The target is an ATP cone domain-containing protein from Bacteroidales.

Target sequence: MIQTVIKRDGRIVGFNEEKIATAIRKAMLHTENGEDRELIRQITDHISFKGDTQMTGEAIQDAVELELMNSSRKDVAQKYIAYRNQRSIARKAKTRDMFLEIINIK

Starting nanobody, numbered sequentially along the chain: DVQLVESGGGVVQPGGSLRLSCVASGYTFSGNEVGWYRQAPGKEREKVAHIGSTGKTGYADSAKGRFTISRDESKNTVYLQMNSLRPEDTAAYYCRAFDLDATKTYWGQGTLVTVSS

This is the structural model for those sequences.
């Protein structure tokens, strides 16, 4: 069960399942097929319980992408990956900010 | 209007047991994520137990083998059974629920547990 997230600067913060669920939901809302609340719950639970006690934000994002790619909603996986890739070109110092943008915005 | 109300806290000797309850109104626990958190004075709030929307349970290392989370859907209540209590378990205990439909997190006001001889 995931408990903490390691930031790039070495700080350790609490893991928040709400941020994963919100990020997946926002990605779904940018697809033509829309939101699937049951799939959001299943993926969020699976990541939360199967993850290591402490994980990096990048490892959590990788886990989300893998779960979406293994699901019936590969359209959501494409949106999630594309947005993440666009933001990753920006700056190293903003990896944490980019993760928060994916989870909390658009 | 959503409220979570914790109860069952108190003062207990080391090795003792307590059962915490979290009763919801305006919200249904069935099919949703629910967790128990605690905060000792001067420390950050930490998750101790979780029951996921699919019914899977998980525990912090400090709680494994001693604490059990369960859900009673007929009473709209989530429980935390705490056994073999230790002084380091002394904290305010909070129930937390996440409502995906509303995209909102709800917290109870907390119940105090003191483990002291």
């Amino acid at each position: 069960m995931i408990q903490t997230v390691i930031k790039r600067d070495g700080r350790i913060v609490g893991f928040n399942e709400e941020k994963i669920a919100t990020a997946i939901r926002k990605a779904m809302l940018h697809t033509e097929n829309g939101e699937d609340r049951e799939l959001i719950r299943q993926i969020t639970d699976h990541i939360s319980f199967k993850g290591d006690t402490q994980m990096t934000g990048e490892a959590i994002q990788d886990a989300v992408e893998l779960e979406l790619m293994n699901s019936s909603r590969k359209d959501v996986a494409q949106k999630y990956i594309a947005y993440r890739n666009q933001r990753s070109i920006a700056r190293k110092a903003k990896t944490r900010d980019m993760f928060l943008e994916i989870i909390n915005i658009k | 209007d959503v409220q979570l109300v914790e109860s069952g806290g108190g003062v207990v000797q080391p090795g003792g047991s307590l059962r915490l309850s979290c009763v919801a109104s305006g919200y249904t626990f069935s099919g949703n994520e629910v967790g128990w958190y605690r905060q000792a004075p001067g420390k950050e709030r930490e998750k101790v137990a979780h029951i996921g929307s699919t019914g899977k349970t998980g525990y912090a290392d400090s709680a494994k083998g001693r604490f059990t989370i369960s859900r009673d859907e007929s009473k709209n209540t989530v429980y935390l059974q705490m056994n073999s209590l230790r002084p380091e378990d002394t904290a305010a205990y909070y129930c937390r629920a996440f409502d995906l439909d509303a995209t909102k997190t709800y917290w109870g006001q907390g119940t105090l547990v003191t483990v002291s001889s």

Every structure and binding outcome here is a computed prediction, not a measurement.

The first round tries F98Y in the binder's CDR3, where the phenylalanine rests against the target's E18 and A21. With F98Y, the binder is expected to bind less tightly. The variant has no reliably modeled position on the target, so its contacts cannot be read. The added hydroxyl may be hard to accommodate at the tip of the ring. The starting design remains the running best.

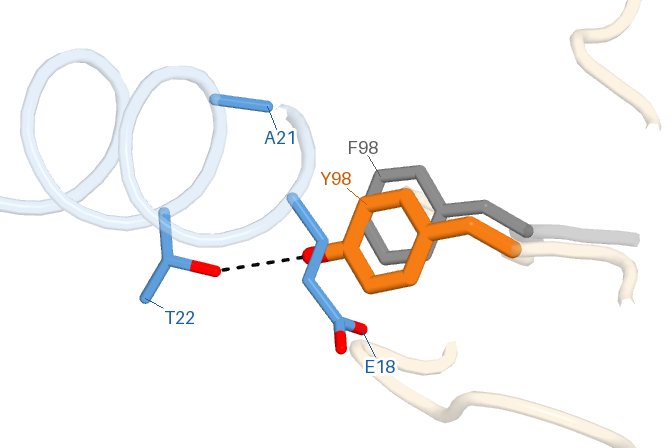
F98Y beside target residues E18, A21 and T22, with the old side chain in gray, the new one in orange and the target's residues in blue. Here and below, any dashes link polar atoms that lie close in one sampled model; the text follows the consensus of the predictions, so the two can differ.

Round two moves to CDR2 with K56T, replacing a lysine that lies against the target's F49. When this substitution is modeled, the complex is destabilized. Again, no trustworthy pose emerges. Lysine has a long hydrocarbon stem that can cover an aromatic ring, and a short, branched threonine may lack the reach. K56 stays.

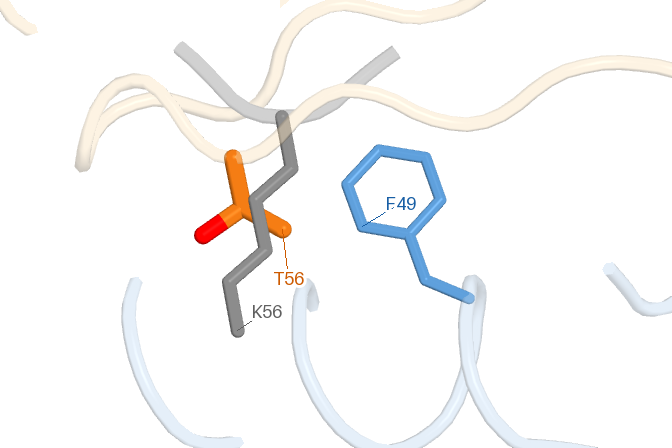
K56T beside the target's F49.

Next is G52T, also in CDR2, where the glycine only grazes the target's D45 and F49. When G52T is applied, contact with the target should weaken. The binder's placement becomes uncertain, so crowding is only a guess, but a branched side chain needs both space and backbone angles that suit it. The glycine is kept.

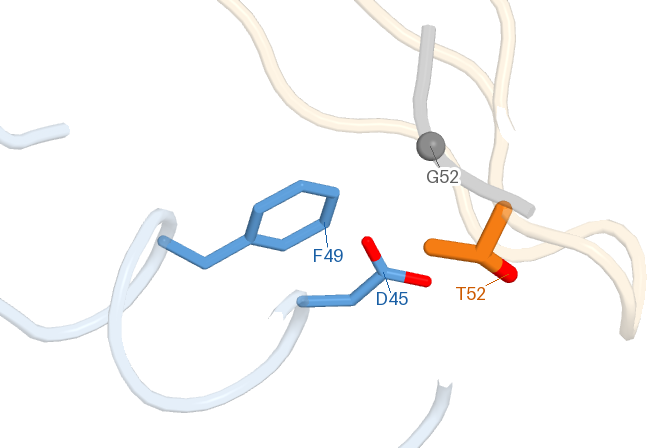
G52T with target residues D45 and F49.

Round four combines E33G+I51L. The binder's E33, in CDR1, sits close to the target's D45, which is also negative, while I51, in CDR2, has no consistent contact with the target. With this pair, the binder is expected to bind much more tightly, and the variant becomes the running best.

Neither new residue holds a steady contact of its own. Elsewhere, the binder's T54 settles against the target's R41 and D45, and its L100 meets A21. The binder's L100 and D101 lose their packing against the target's R37, and D101 loses its salt bridge to R41. Relief of the repulsion with D45 is a plausible explanation for the gain, but the substitutions arrive together, so neither can claim the credit.

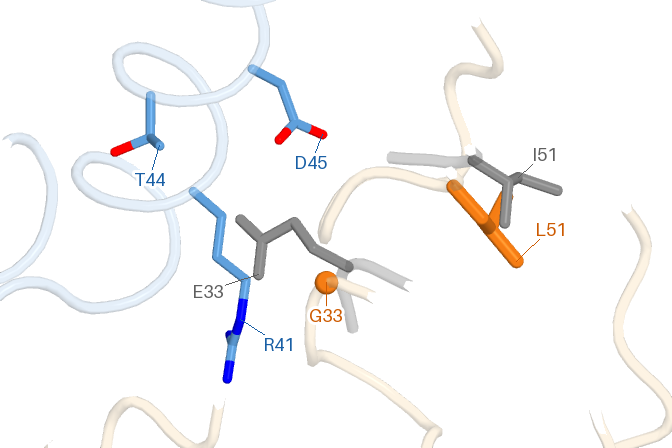
E33G+I51L with target residues R41, T44 and D45.

Round five builds on that design with T103E in CDR3. The threonine leans on the target's T22 and hydrogen bonds to R25. When T103E is modeled, the complex is stabilized. The glutamate forms a salt bridge with R25, and the binder's L100 regains its contact with the target's R37. Giving an arginine an oppositely charged partner in place of a neutral one probably accounts for the improvement. The running best now carries E33G+I51L+T103E.

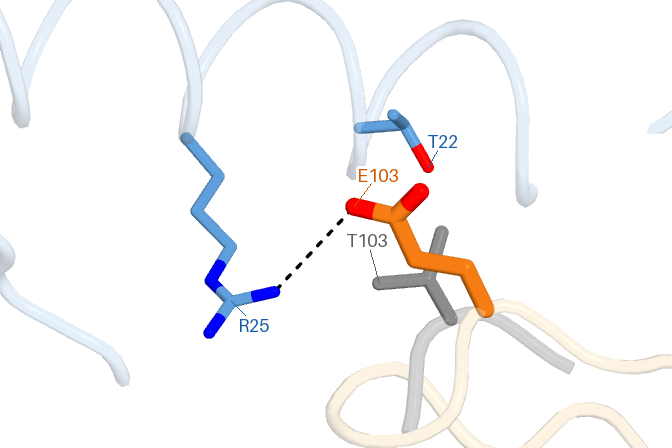
T103E beside target residues T22 and R25.

Round six returns to the lysine on the target's F49 with K56D. When it is applied, contact with the target should weaken sharply. The aspartate still touches F49, but the binder's T54 loses its packing on the target's R41 and its backbone hydrogen bond to D45. The binder's H50 also lets go of the target's E17, and new salt bridges to E17 from the binder's K47 and R96 do not make up the difference. A short, negative side chain near D45 may unsettle CDR2. The substitution is dropped.

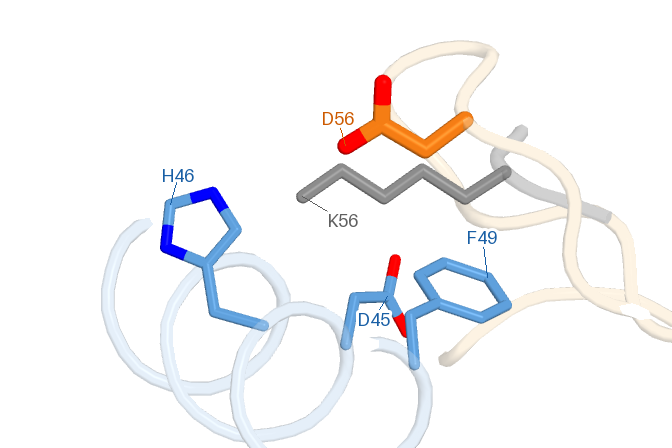
K56D with target residues D45, H46 and F49.

Round seven tests G33K+T105R. The binder's G33 just brushes the target's E17, and T105, in CDR3, hydrogen bonds to the target's E18. With both substitutions, the binder is expected to bind far less tightly. No dependable pose is found, and the loss cannot be assigned to either one. Positive charges look like natural partners for these glutamates, but both new side chains are much larger than the old ones and may not fit. Neither is kept.

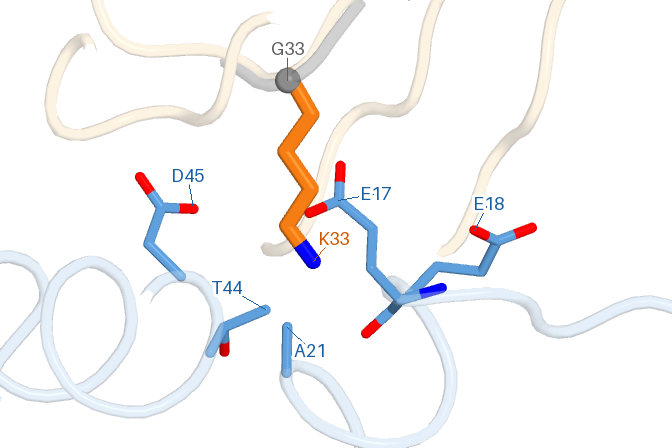
G33K, with the variant laid onto the earlier design's pose, near target residues E17, E18, A21, T44 and D45.

Round eight tries T54Y in CDR2. The threonine nestles against the target's R41, Q42 and D45, and hydrogen bonds to D45 through both backbone and side chain. When T54Y is modeled, the complex is strongly destabilized. The tyrosine still lies against R41 and Q42, and it reaches the target's E38, hydrogen bonding to its backbone and side chain. Its hold on D45, however, is gone. That close grip on the helix appears to be worth much more than the new bonds, and T54 stays.

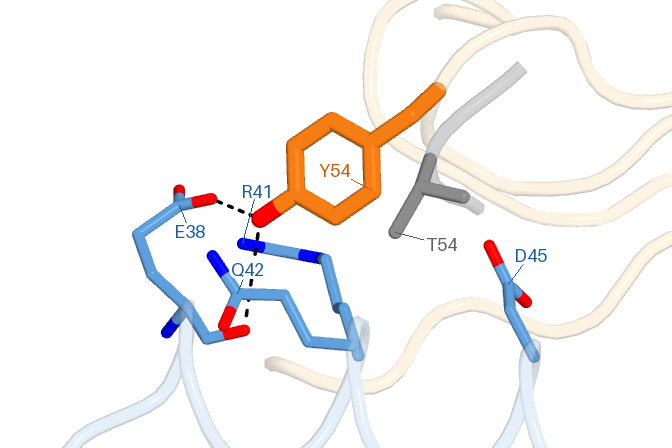
T54Y with target residues E38, R41, Q42 and D45.

In round nine, K56H puts a histidine in place of the lysine lying on the target's F49. When K56H is applied, contact with the target should weaken. The histidine still meets F49, while over in CDR3 the binder's L100 slips off the target's R37. A compact, polar ring may be a poorer substitute for lysine's long stem, though the contacts give little to go on. The running best is unchanged.

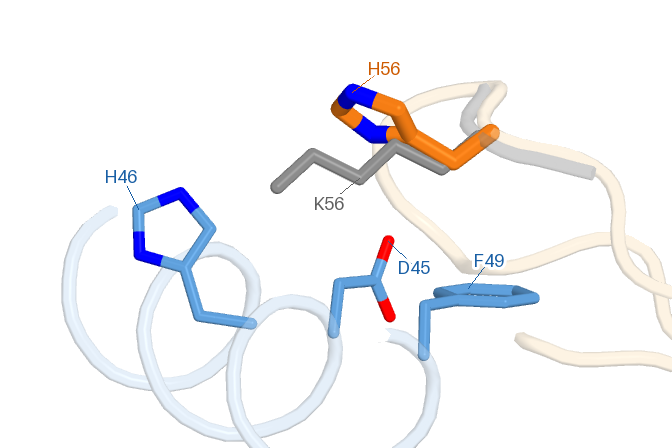
K56H near target residues D45, H46 and F49.

Round ten swaps the same lysine, still against the target's F49, through K56Q. With glutamine here, the binder is expected to bind about as tightly. The new side chain keeps the F49 contact, and the rest of the interface holds. Since glutamine is fairly long and flexible but neutral, the positive charge seems dispensable. With no gain, the lysine is retained.

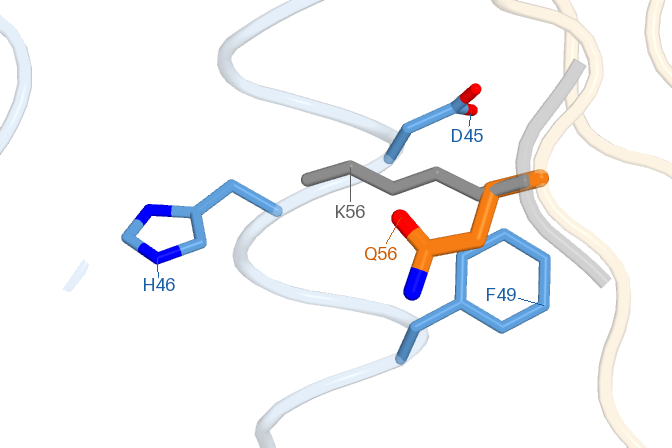
K56Q near target residues D45, H46 and F49.

Round eleven tries K56Y at that same contact with the target's F49. When it is modeled, the complex is essentially unaffected. The tyrosine spreads across the target's D45, H46, F49 and K50, while the binder's L100 loses touch with the target's R37. Covering more surface brings no net benefit, and K56 stays. Taken together, the variants suggest that this position wants reach: lysine, glutamine and tyrosine do about equally well, while the shorter threonine, aspartate and histidine fall behind.

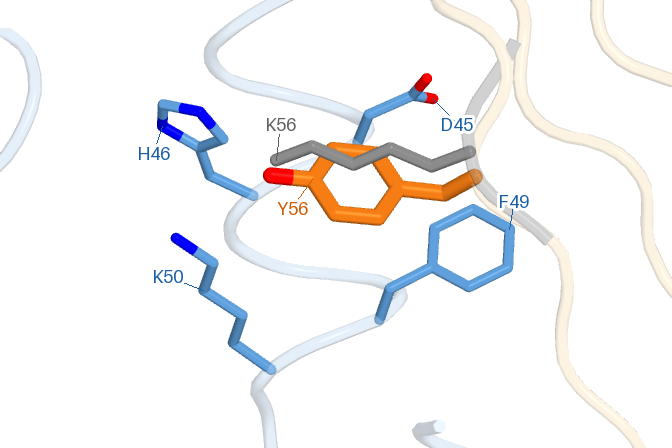
K56Y with target residues D45, H46, F49 and K50.

Round twelve revisits CDR3 with F98D. In the running best, the phenylalanine rests on the target's E18. When F98D is applied, contact with the target should persist at about the same strength. That is surprising, because the aspartate touches E18 and sits near the like charge of E17.

The surrounding contacts rearrange. The binder's K47 and R96 form salt bridges with the target's E17, and K47 hydrogen bonds to the backbone of the target's I2. Meanwhile, the binder's H50 loses its hydrogen bond to E17, and its R96 and T105 lose their bonds to E18. These gains and losses may roughly cancel. The substitution is not carried forward.

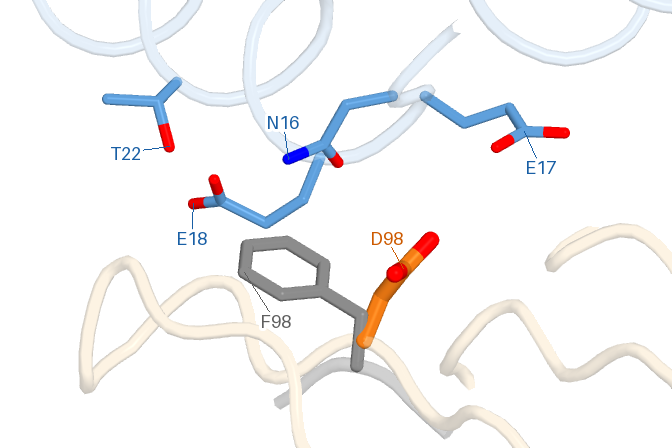
F98D with target residues N16, E17, E18 and T22.

Round thirteen tries F98I, again replacing the ring that lies on the target's E18. With isoleucine, the binder is expected to bind less tightly. The new side chain sits against the target's E17 instead. The binder's K47 and R96 gain the same contacts as with aspartate, and H50 again loses its bond to E17, but this time the binder's L100 also comes away from the target's R25 and R37. That loosening may explain the difference, and hydrophobicity alone does not seem to be enough at position 98. The phenylalanine stays.

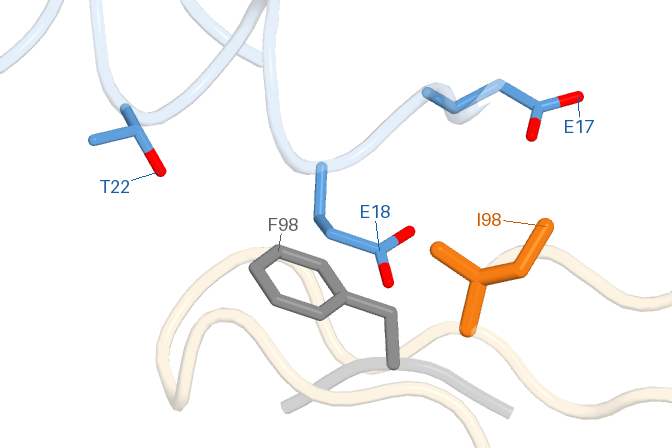
F98I with target residues E17, E18 and T22.

Round fourteen exchanges that phenylalanine on the target's E18 through F98W. When F98W is modeled, the complex is stabilized. The tryptophan lies across the target's E17, E18 and A21 and hydrogen bonds to E17. Its indole offers a broad face along with an NH that can donate to a carboxylate. Tyrosine, tried on the starting design, also has a ring and a donor but fared worse, so the shape of the ring and the placement of the donor probably matter. W98 joins the running best.

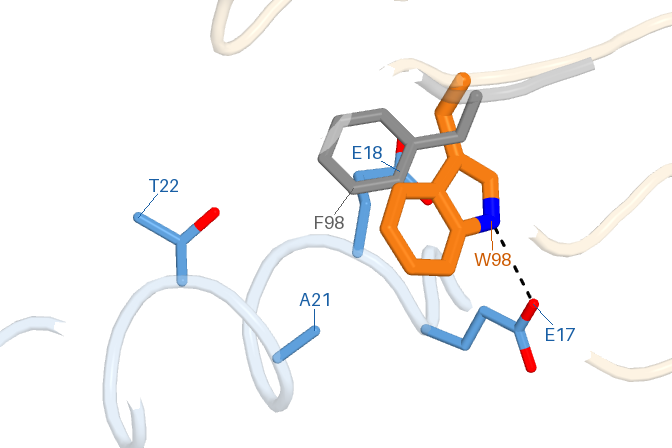
F98W with target residues E17, E18, A21 and T22.

Round fifteen tests S53R in CDR2, where the serine sits against the target's R41 and makes a backbone hydrogen bond to D45. When S53R is applied, contact with the target should weaken greatly. The variant cannot be placed with confidence. Arginine could in principle pair with D45, but it brings bulk and a like charge right beside R41, which may be too much for this spot. S53 is kept.

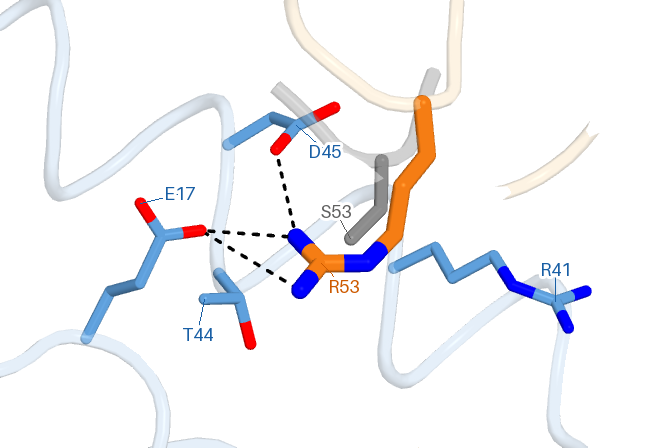
S53R with target residues E17, R41, T44 and D45.

Round sixteen tries E103Q in CDR3. In the running best, the glutamate now only skims the target's T22, R25 and K26. With E103Q, the binder is expected to bind much less tightly. The glutamine makes similarly faint contact with T22 and R25, and the binder's L100 loses the target's R37. These small shifts hardly explain so large a drop. Glutamine has nearly the same shape as glutamate but no charge, so attraction to R25 and K26 may matter even without a steady salt bridge. That would fit the earlier gain over threonine, and E103 stays.

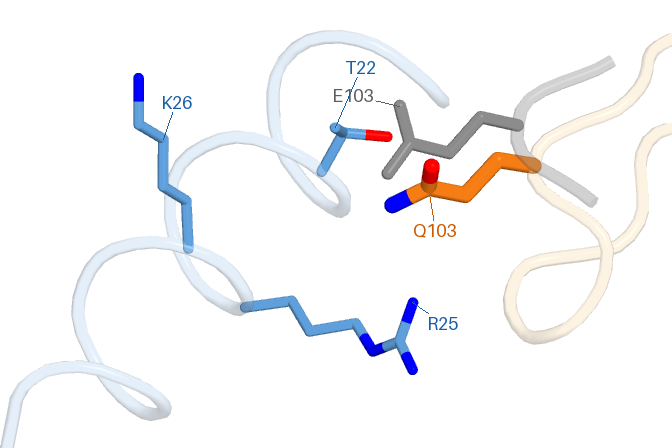
E103Q with target residues T22, R25 and K26.

The best design overall is the one from round fourteen, carrying E33G+I51L+F98W+T103E. It is predicted to bind far more tightly than the starting nanobody, with a confidently modeled interface.

Final sequence: DVQLVESGGGVVQPGGSLRLSCVASGYTFSGNGVGWYRQAPGKEREKVAHLGSTGKTGYADSAKGRFTISRDESKNTVYLQMNSLRPEDTAAYYCRAWDLDAEKTYWGQGTLVTVSS

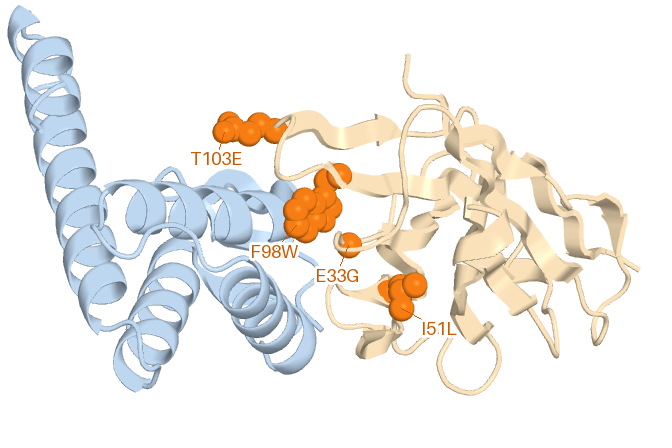
The whole final complex, with the target in pale blue, the binder in pale orange and the side chains that differ from the start as orange spheres.

On the target helix bearing R41, Q42, D45 and F49, the predictions favor small binder residues at close range. G31 hydrogen bonds to R41 through its backbone, S53 and T54 grip D45, and G52 is best left without the threonine side chain tried there. H50 and K56 cover F49, with position 56 preferring a long side chain that need not be charged. Glycine at 33 and leucine at 51 are favored as a pair, possibly because an acid no longer faces D45.

Around the target's N16, E17 and E18, the predictions favor tryptophan at binder position 98, supported by polar contacts from H50, R96 and T105, while the framework's K47 reaches the target's N-terminus. Toward the basic side of the site, the binder's hydrophobic L100 lies among A21, R25, R37 and I40, D101 pairs with R37, and position 103 wants a negative charge near R25 and K26.

The predictions argue against bulk at binder positions 53 and 54, short side chains and especially aspartate at 56, tyrosine or isoleucine at 98, neutralizing 103, and adding large positive residues at 33 and 105 together. On this target, a complementary charge seems to help only where there is room for the side chain that carries it.